# Fitting an antibody to a helical Bacillaceae protein

How can one antibody complement a surface that mixes acidic, basic and aromatic side chains with exposed backbone? That is the problem posed by this cytosolic protein from Bacillaceae.

Target: MKTIYDVRQLLKKYGTYIYTGNRLGDLELMEMEIEELQQYGFIQKEDYISAKLLLRKETAIIRDQQKREGKNK

Starting antibody Fv: VH: QVQLVQSGAEVKKPGSSVKVSCKASGGTSDNYTISWVRQAPGQGLEYLGYIISINGRTNYNEKFKGRVTITADKSTSTAYMELSSLRSEDTAVYYCARVERKSLSVSRVKMVWGQGTMVTVSS VL: DVVMTQSPLSLPVTLGQPASISCRSSQSLLTLSGNNLLNWFQQRPGQSPRRLIYKGSNRDSGVPDRFSGSGSGTDFTLKISRVEAEDVGVYYCMQQNQGRWTFGQGTKLEIK

Predicted complex (target, then binder):
Amino acid sequence: MKTIYDVRQLLKKYGTYIYTGNRLGDLELMEMEIEELQQYGFIQKEDYISAKLLLRKETAIIRDQQKREGKNK
Amino acid sequence: QVQLVQSGAEVKKPGSSVKVSCKASGGTSDNYTISWVRQAPGQGLEYLGYIISINGRTNYNEKFKGRVTITADKSTSTAYMELSSLRSEDTAVYYCARVERKSLSVSRVKMVWGQGTMVTVSS
Amino acid sequence: DVVMTQSPLSLPVTLGQPASISCRSSQSLLTLSGNNLLNWFQQRPGQSPRRLIYKGSNRDSGVPDRFSGSGSGTDFTLKISRVEAEDVGVYYCMQQNQGRWTFGQGTKLEIK
Repeated sequence: MKTIYDVRQLLKKYGTYIYTGNRLGDLELMEMEIEELQQYGFIQKEDYISAKLLLRKETAIIRDQQKREGKNK
Repeated sequence: QVQLVQSGAEVKKPGSSVKVSCKASGGTSDNYTISWVRQAPGQGLEYLGYIISINGRTNYNEKFKGRVTITADKSTSTAYMELSSLRSEDTAVYYCARVERKSLSVSRVKMVWGQGTMVTVSS
Repeated sequence: DVVMTQSPLSLPVTLGQPASISCRSSQSLLTLSGNNLLNWFQQRPGQSPRRLIYKGSNRDSGVPDRFSGSGSGTDFTLKISRVEAEDVGVYYCMQQNQGRWTFGQGTKLEIK
């Protein structure tokens, strides 16, 4: 598992579609879904860890971009 | 509403096997798990294992040393738990529980239990 | 493996009075997202278990608001603000990790 697209495909496999038009909101919902899939045993630990790291990395990138864009306020 | 109906009570001799069924009605999702739990008379709840509907992957409690086998038949919406090499300490009520996920942007998990199946192991 | 320890194991309570049940886990149940993977179940006499609380503090559908869950990490509490006759039964905490379930020993609640 290497990309956010791969995380979306994993979620789609388990019947979850997250496309709200807000990238940060989507990533937060995806992380909640991945955690729930792991809790109930739908996905293995390796997929859980990989997906969580990818989601957190992308979330951090977007939040850092927003912080720089708002820095002159 | 999802309902789980289990097979009837069984009386077994030590060394034999038992296969308990758990049939679902009213389910709307193909994405679910079936977990099995037992309760000896006057005792607490003990986990046996689970099966995932979409890929048939199982996970078992190591305590049972490979004596438990969980299977599912999607076409009949029925899961099965088989316990082999029965001992008197296996006398218990056996429960199935179904965890179902709905396809939404925010997941909602439902949990439903079967009525229980009494398995008595005596000589 | 994770060990779940409940106290008390027997809980006689006067009708209308509060009740409190403690559950301790040998390992933290707190996830990286800040959720506690702890459930509370009620089993009335002669009935199947029923989930009351999930993720440490969330009431399941149809559960009265007199039931509440609290705690984090390794220490959790189920409270009943005013015990009613229908609350008689055995209460279990349960942790869930990768689909594996571990129950506490149970707490038998009785009206004295």

Numbering is sequential along each chain. All structures and binding effects here are computed, and none has been measured.

## The loops around the site

Q: What does heavy-chain R57A with light-chain L32H do?

A: The modelled interaction gets weaker. In the template, meaning the best design so far, R57 hydrogen-bonds to the backbone of target G41, and the L32 backbone bonds to target R56. The variant cannot be placed reliably, and neither substitution can be singled out.

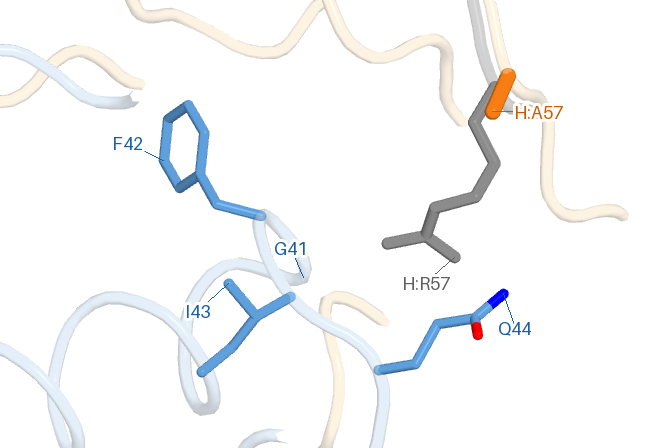
Heavy-chain R57A on the template's pose near target G41 and F42, with the old side chain gray, the new orange and the target blue. Only one of the repeated predictions is pictured each time, with dashes for its possible hydrogen bonds; a bond that most other predictions lack is treated as absent in the text.

Q: How does heavy-chain L104I/S107T fare in CDR-H3?

A: Predicted binding holds level, and the template stays. L104 only grazes target G15, while S107 hydrogen-bonds to target E33 and E36. Neither replacement keeps a steady contact, and heavy-chain R57 loses its bond to target G41, so these bonds appear dispensable.

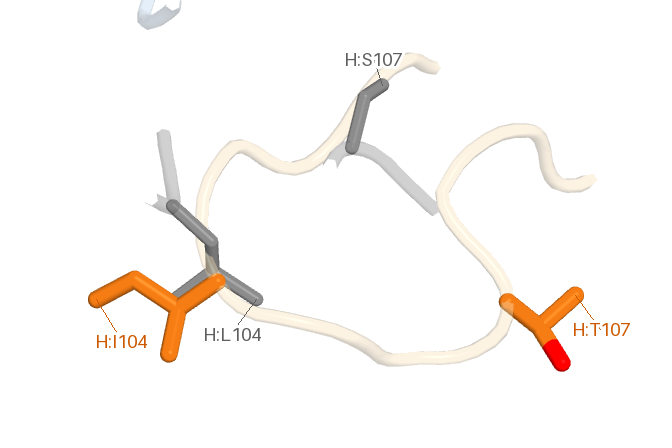
Heavy-chain L104I/S107T, with the template laid onto the variant's pose.

Q: What about heavy-chain R101A with light-chain Q96T?

A: This pair is expected to hurt. R101 forms salt bridges with target E33 and E36, hydrogen-bonds to T16 and rests against L37 and F42. Light-chain Q96 lies against target Q39 and Y40. Losing arginine's charge and reach is a plausible cause, but the variant's pose is uncertain and Q96T may contribute.

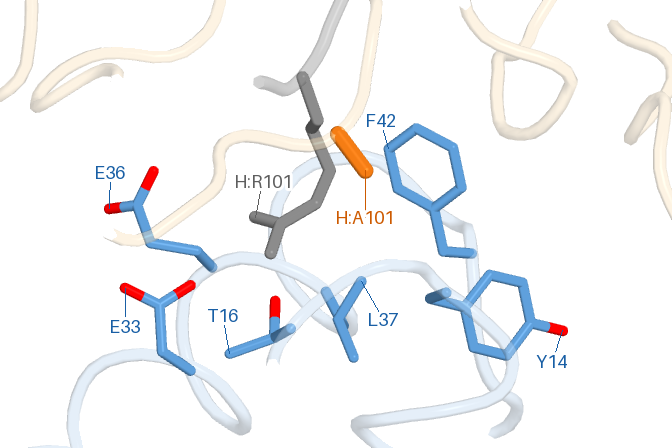
Heavy-chain R101A among target T16, E33, E36, L37 and F42.

Q: What follows from heavy-chain S105G with light-chain S33E?

A: The modelled interaction is about as strong, so neither is kept. Heavy-chain position 105 stays peripheral. In CDR-L1, E33 replaces serine's hydrogen bond to target K52 with salt bridges to K52 and R56. Repulsion from target E31 and E35 may offset that gain, as may a lost bond between heavy-chain Y50 and target G41.

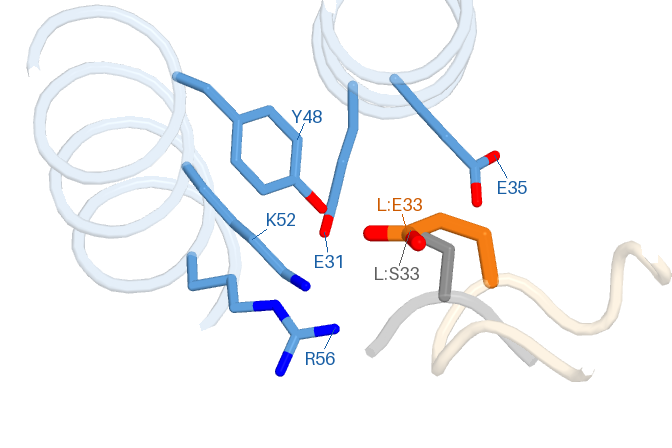
Light-chain S33E near target E31, E35, K52 and R56.

## CDR-H1 and the light-chain edge

Q: What happens with heavy-chain N31K?

A: The modelled interaction gets stronger, and K31 enters the template. Asparagine touches target Y14 and hydrogen-bonds to its backbone. Lysine gives up that bond but lies along target K13, Y14 and G15, suggesting that its longer side chain helps through broader packing.

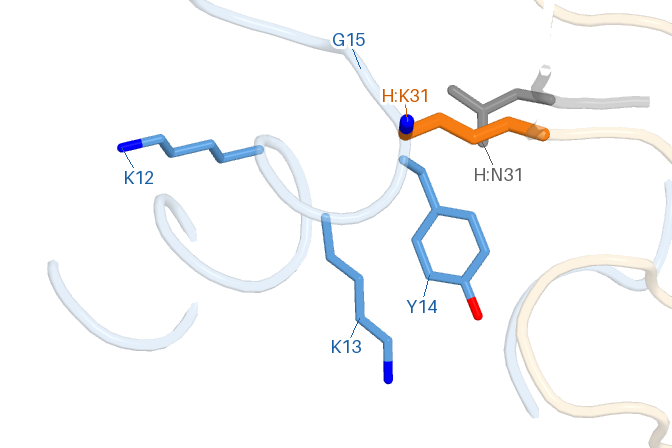
Heavy-chain N31K beside target K13, Y14 and G15.

Q: How does light-chain Q98R/G99P fare in CDR-L3?

A: It is expected to hurt greatly. The template's Q98 and G99 form backbone-to-backbone hydrogen bonds with the target's Q38–Q39 segment, whereas the variant has no dependable pose. Proline lacks an amide hydrogen and restricts the backbone, so it could disrupt this pairing, though arginine may share the blame.

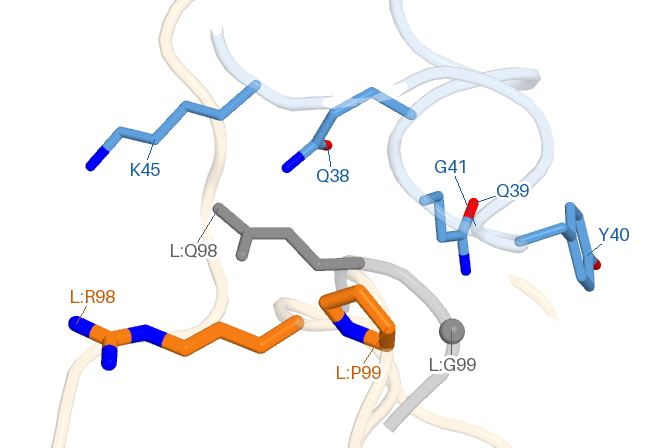
Light-chain Q98R/G99P on the template's pose near target Q38, Q39 and K45.

Q: What does light-chain L32D/Q98E do?

A: Predicted binding strengthens, and both substitutions carry forward. Where L32 only brushes the target, D32 forms salt bridges with its K52 and R56. E98 preserves the backbone bonds to target Q38 and Q39. The new charge pairing is a likely explanation, although this round does not isolate it.

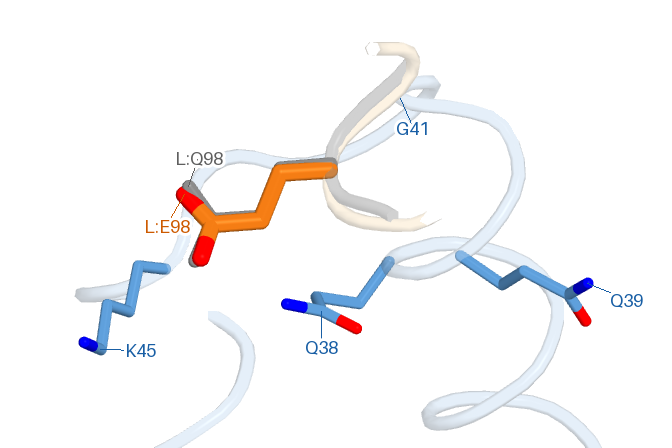
Light-chain Q98E near target Q38, Q39 and K45.

## CDR-H2 and CDR-L1

Q: What about heavy-chain R57H/S105N?

A: The modelled interaction gets much weaker. In the template, R57 bonds to the backbone of target G41 and F42 and leans on Q44, while heavy-chain S105 hardly reaches target G15. Histidine lacks arginine's reach, but without a trustworthy pose the cause remains open.

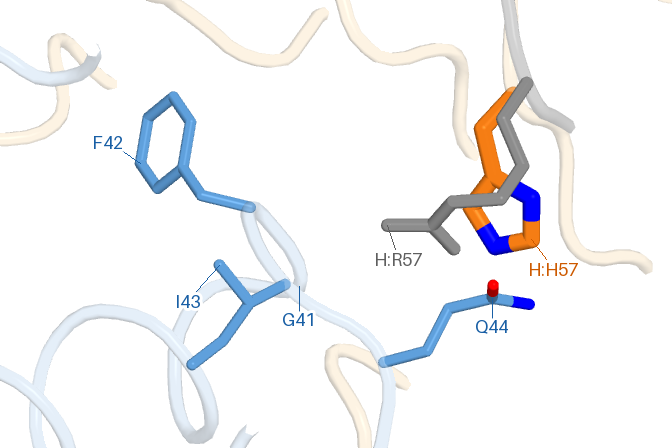
Heavy-chain R57H on the template's pose near target G41, F42 and Q44.

Q: What follows from heavy-chain I52V with light-chain S33L?

A: The pair is expected to help and joins the template. V52 sits against target F42, as isoleucine does. L33 trades serine's hydrogen bonds to target E35 for packing against E31, M32 and E35, while light-chain D32 loses its packing on target K52. Leucine may suit methionine and the glutamates' carbon stems, but valine could also contribute.

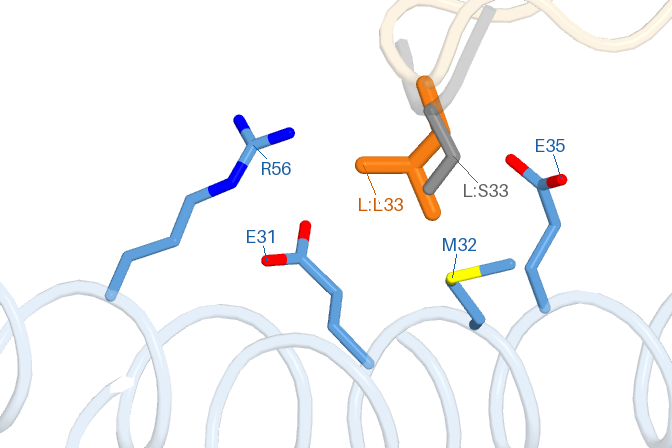
Light-chain S33L beside target E31, M32 and E35.

Q: How does heavy-chain N55F with light-chain L33K fare?

A: Predicted binding weakens sharply, and no convincing pose emerges. N55 scarcely meets target Y14, whereas L33 lies against target E31, M32 and E35. Lysine might sacrifice that fit despite the nearby acids, or phenylalanine might be too bulky for CDR-H2.

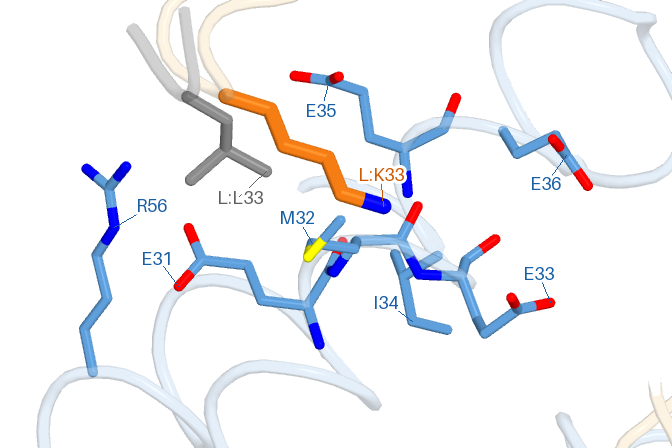
Light-chain L33K on the template's pose near target E31, M32, E35 and R56.

## The CDR3 loops and their surroundings

Q: What happens with heavy-chain V106K and light-chain G99H?

A: The modelled interaction gets weaker. Heavy-chain position 106 has little target contact before or after. H99 loses glycine's backbone bond to target Q39, and neighbouring E98 loses its bonds to target Q38 and Q39. This suggests that a side chain at 99 disturbs the pairing, though V106K is not cleared.

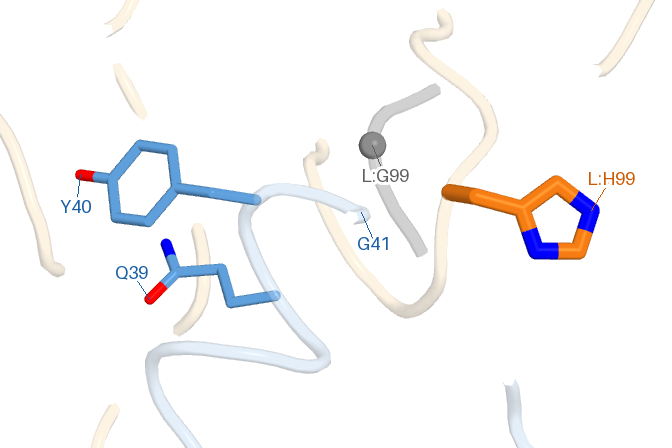
Light-chain G99H near target Q39, Y40 and G41.

Q: What does heavy-chain V109K with light-chain T31S do?

A: Little change in binding is predicted, and the template stands. K109 keeps valine's contact with target Y40 but not E36, while S31 retains threonine's hydrogen bond to target E35. Elsewhere, losses include the salt bridge from heavy-chain R101 to target E36, perhaps balanced by gains such as its packing against target Y14.

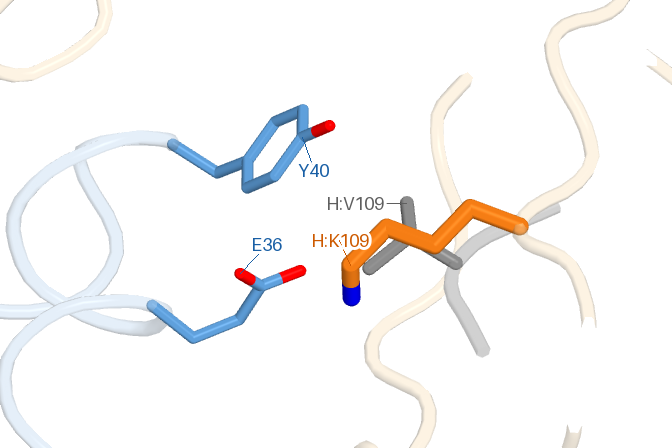
Heavy-chain V109K beside target E36 and Y40.

Q: What about heavy-chain S107G?

A: Modelled binding is essentially unchanged, so serine stays. Its hydrogen bonds to target E33 and E36 give way to a backbone bond to E33. Heavy-chain L104 gains contact with target Y17 as heavy-chain V109 leaves target E36. The hydroxyl seems optional.

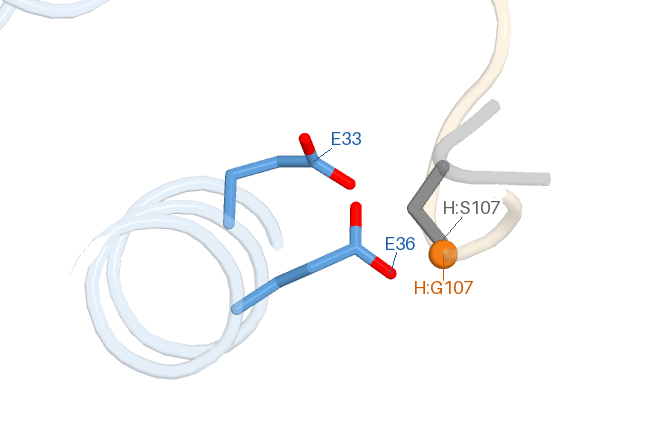
Heavy-chain S107G beside target E33 and E36.

Q: How does heavy-chain S103R with light-chain L33N fare?

A: The pair is expected neither to help nor to hurt, and is not kept. Heavy-chain position 103 remains marginal. N33 covers target E31, M32 and E35 as leucine does, adding a hydrogen bond to E35. Fit may therefore matter more here than hydrophobicity.

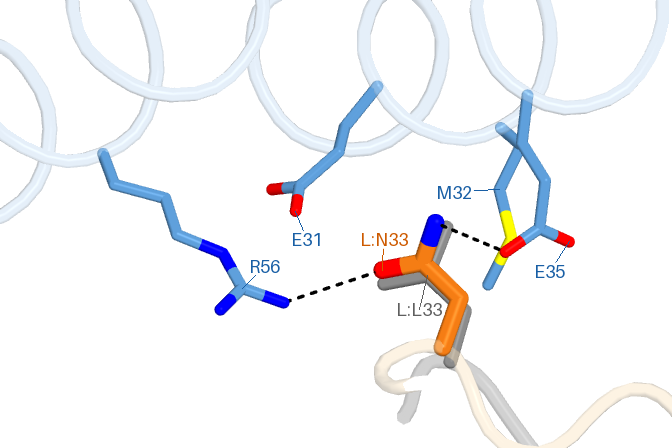
Light-chain L33N beside target E31, M32 and E35.

Q: What follows from heavy-chain R57Q with light-chain Q96N?

A: Predicted strength stays about the same, and the template is retained. Q57 still touches target Q44 but lacks arginine's bonds to the target backbone. N96 gives up target Y40 and gains a hydrogen bond to Q39, while light-chain K55 loses its salt bridge to target E36. Arginine at 57 thus appears replaceable, so losing its bonds may not explain the alanine and histidine rounds.

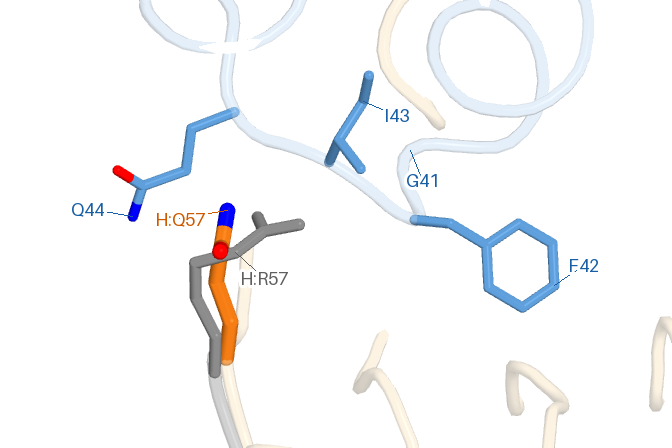
Heavy-chain R57Q near target G41, F42 and Q44.

## The whole interface

The best design combines heavy-chain N31K/I52V with light-chain L32D/S33L/Q98E. Its modelled interaction is much stronger than the starting design's, and its interface is predicted with confidence.

Best design: VH: QVQLVQSGAEVKKPGSSVKVSCKASGGTSDKYTISWVRQAPGQGLEYLGYIVSINGRTNYNEKFKGRVTITADKSTSTAYMELSSLRSEDTAVYYCARVERKSLSVSRVKMVWGQGTMVTVSS VL: DVVMTQSPLSLPVTLGQPASISCRSSQSLLTDLGNNLLNWFQQRPGQSPRRLIYKGSNRDSGVPDRFSGSGSGTDFTLKISRVEAEDVGVYYCMQQNEGRWTFGQGTKLEIK

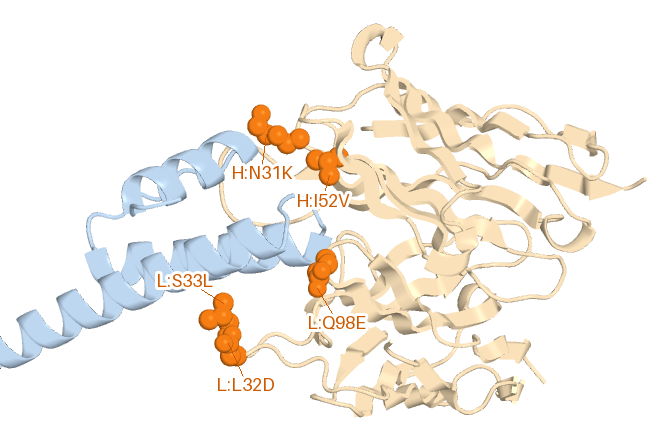
The whole complex, with the target pale blue, the antibody pale orange and the side chains that differ from the start as orange spheres.

In the heavy chain, the predictions favor a long, positive R101 beside target E33 and E36, and lysine at 31 along target Y14 and G15. The best design covers target F42, Y14 and Y40 with compact, largely nonpolar side chains at heavy-chain 33, 52, 54, 99 and 109, although only 52 and 109 are varied here.

In the light chain, they favor aspartate at 32 facing target K52 and R56, a medium-sized leucine or asparagine at 33 against target M32, and an E98–G99 backbone paired with target Q38 and Q39.

They argue against replacing light-chain G99 with proline or histidine, truncating heavy-chain R101, or placing lysine at light-chain 33. Alanine or histidine at heavy-chain 57 also looks risky, while glutamine appears tolerated. Most of these preferences come from paired substitutions, so each position's share remains an inference.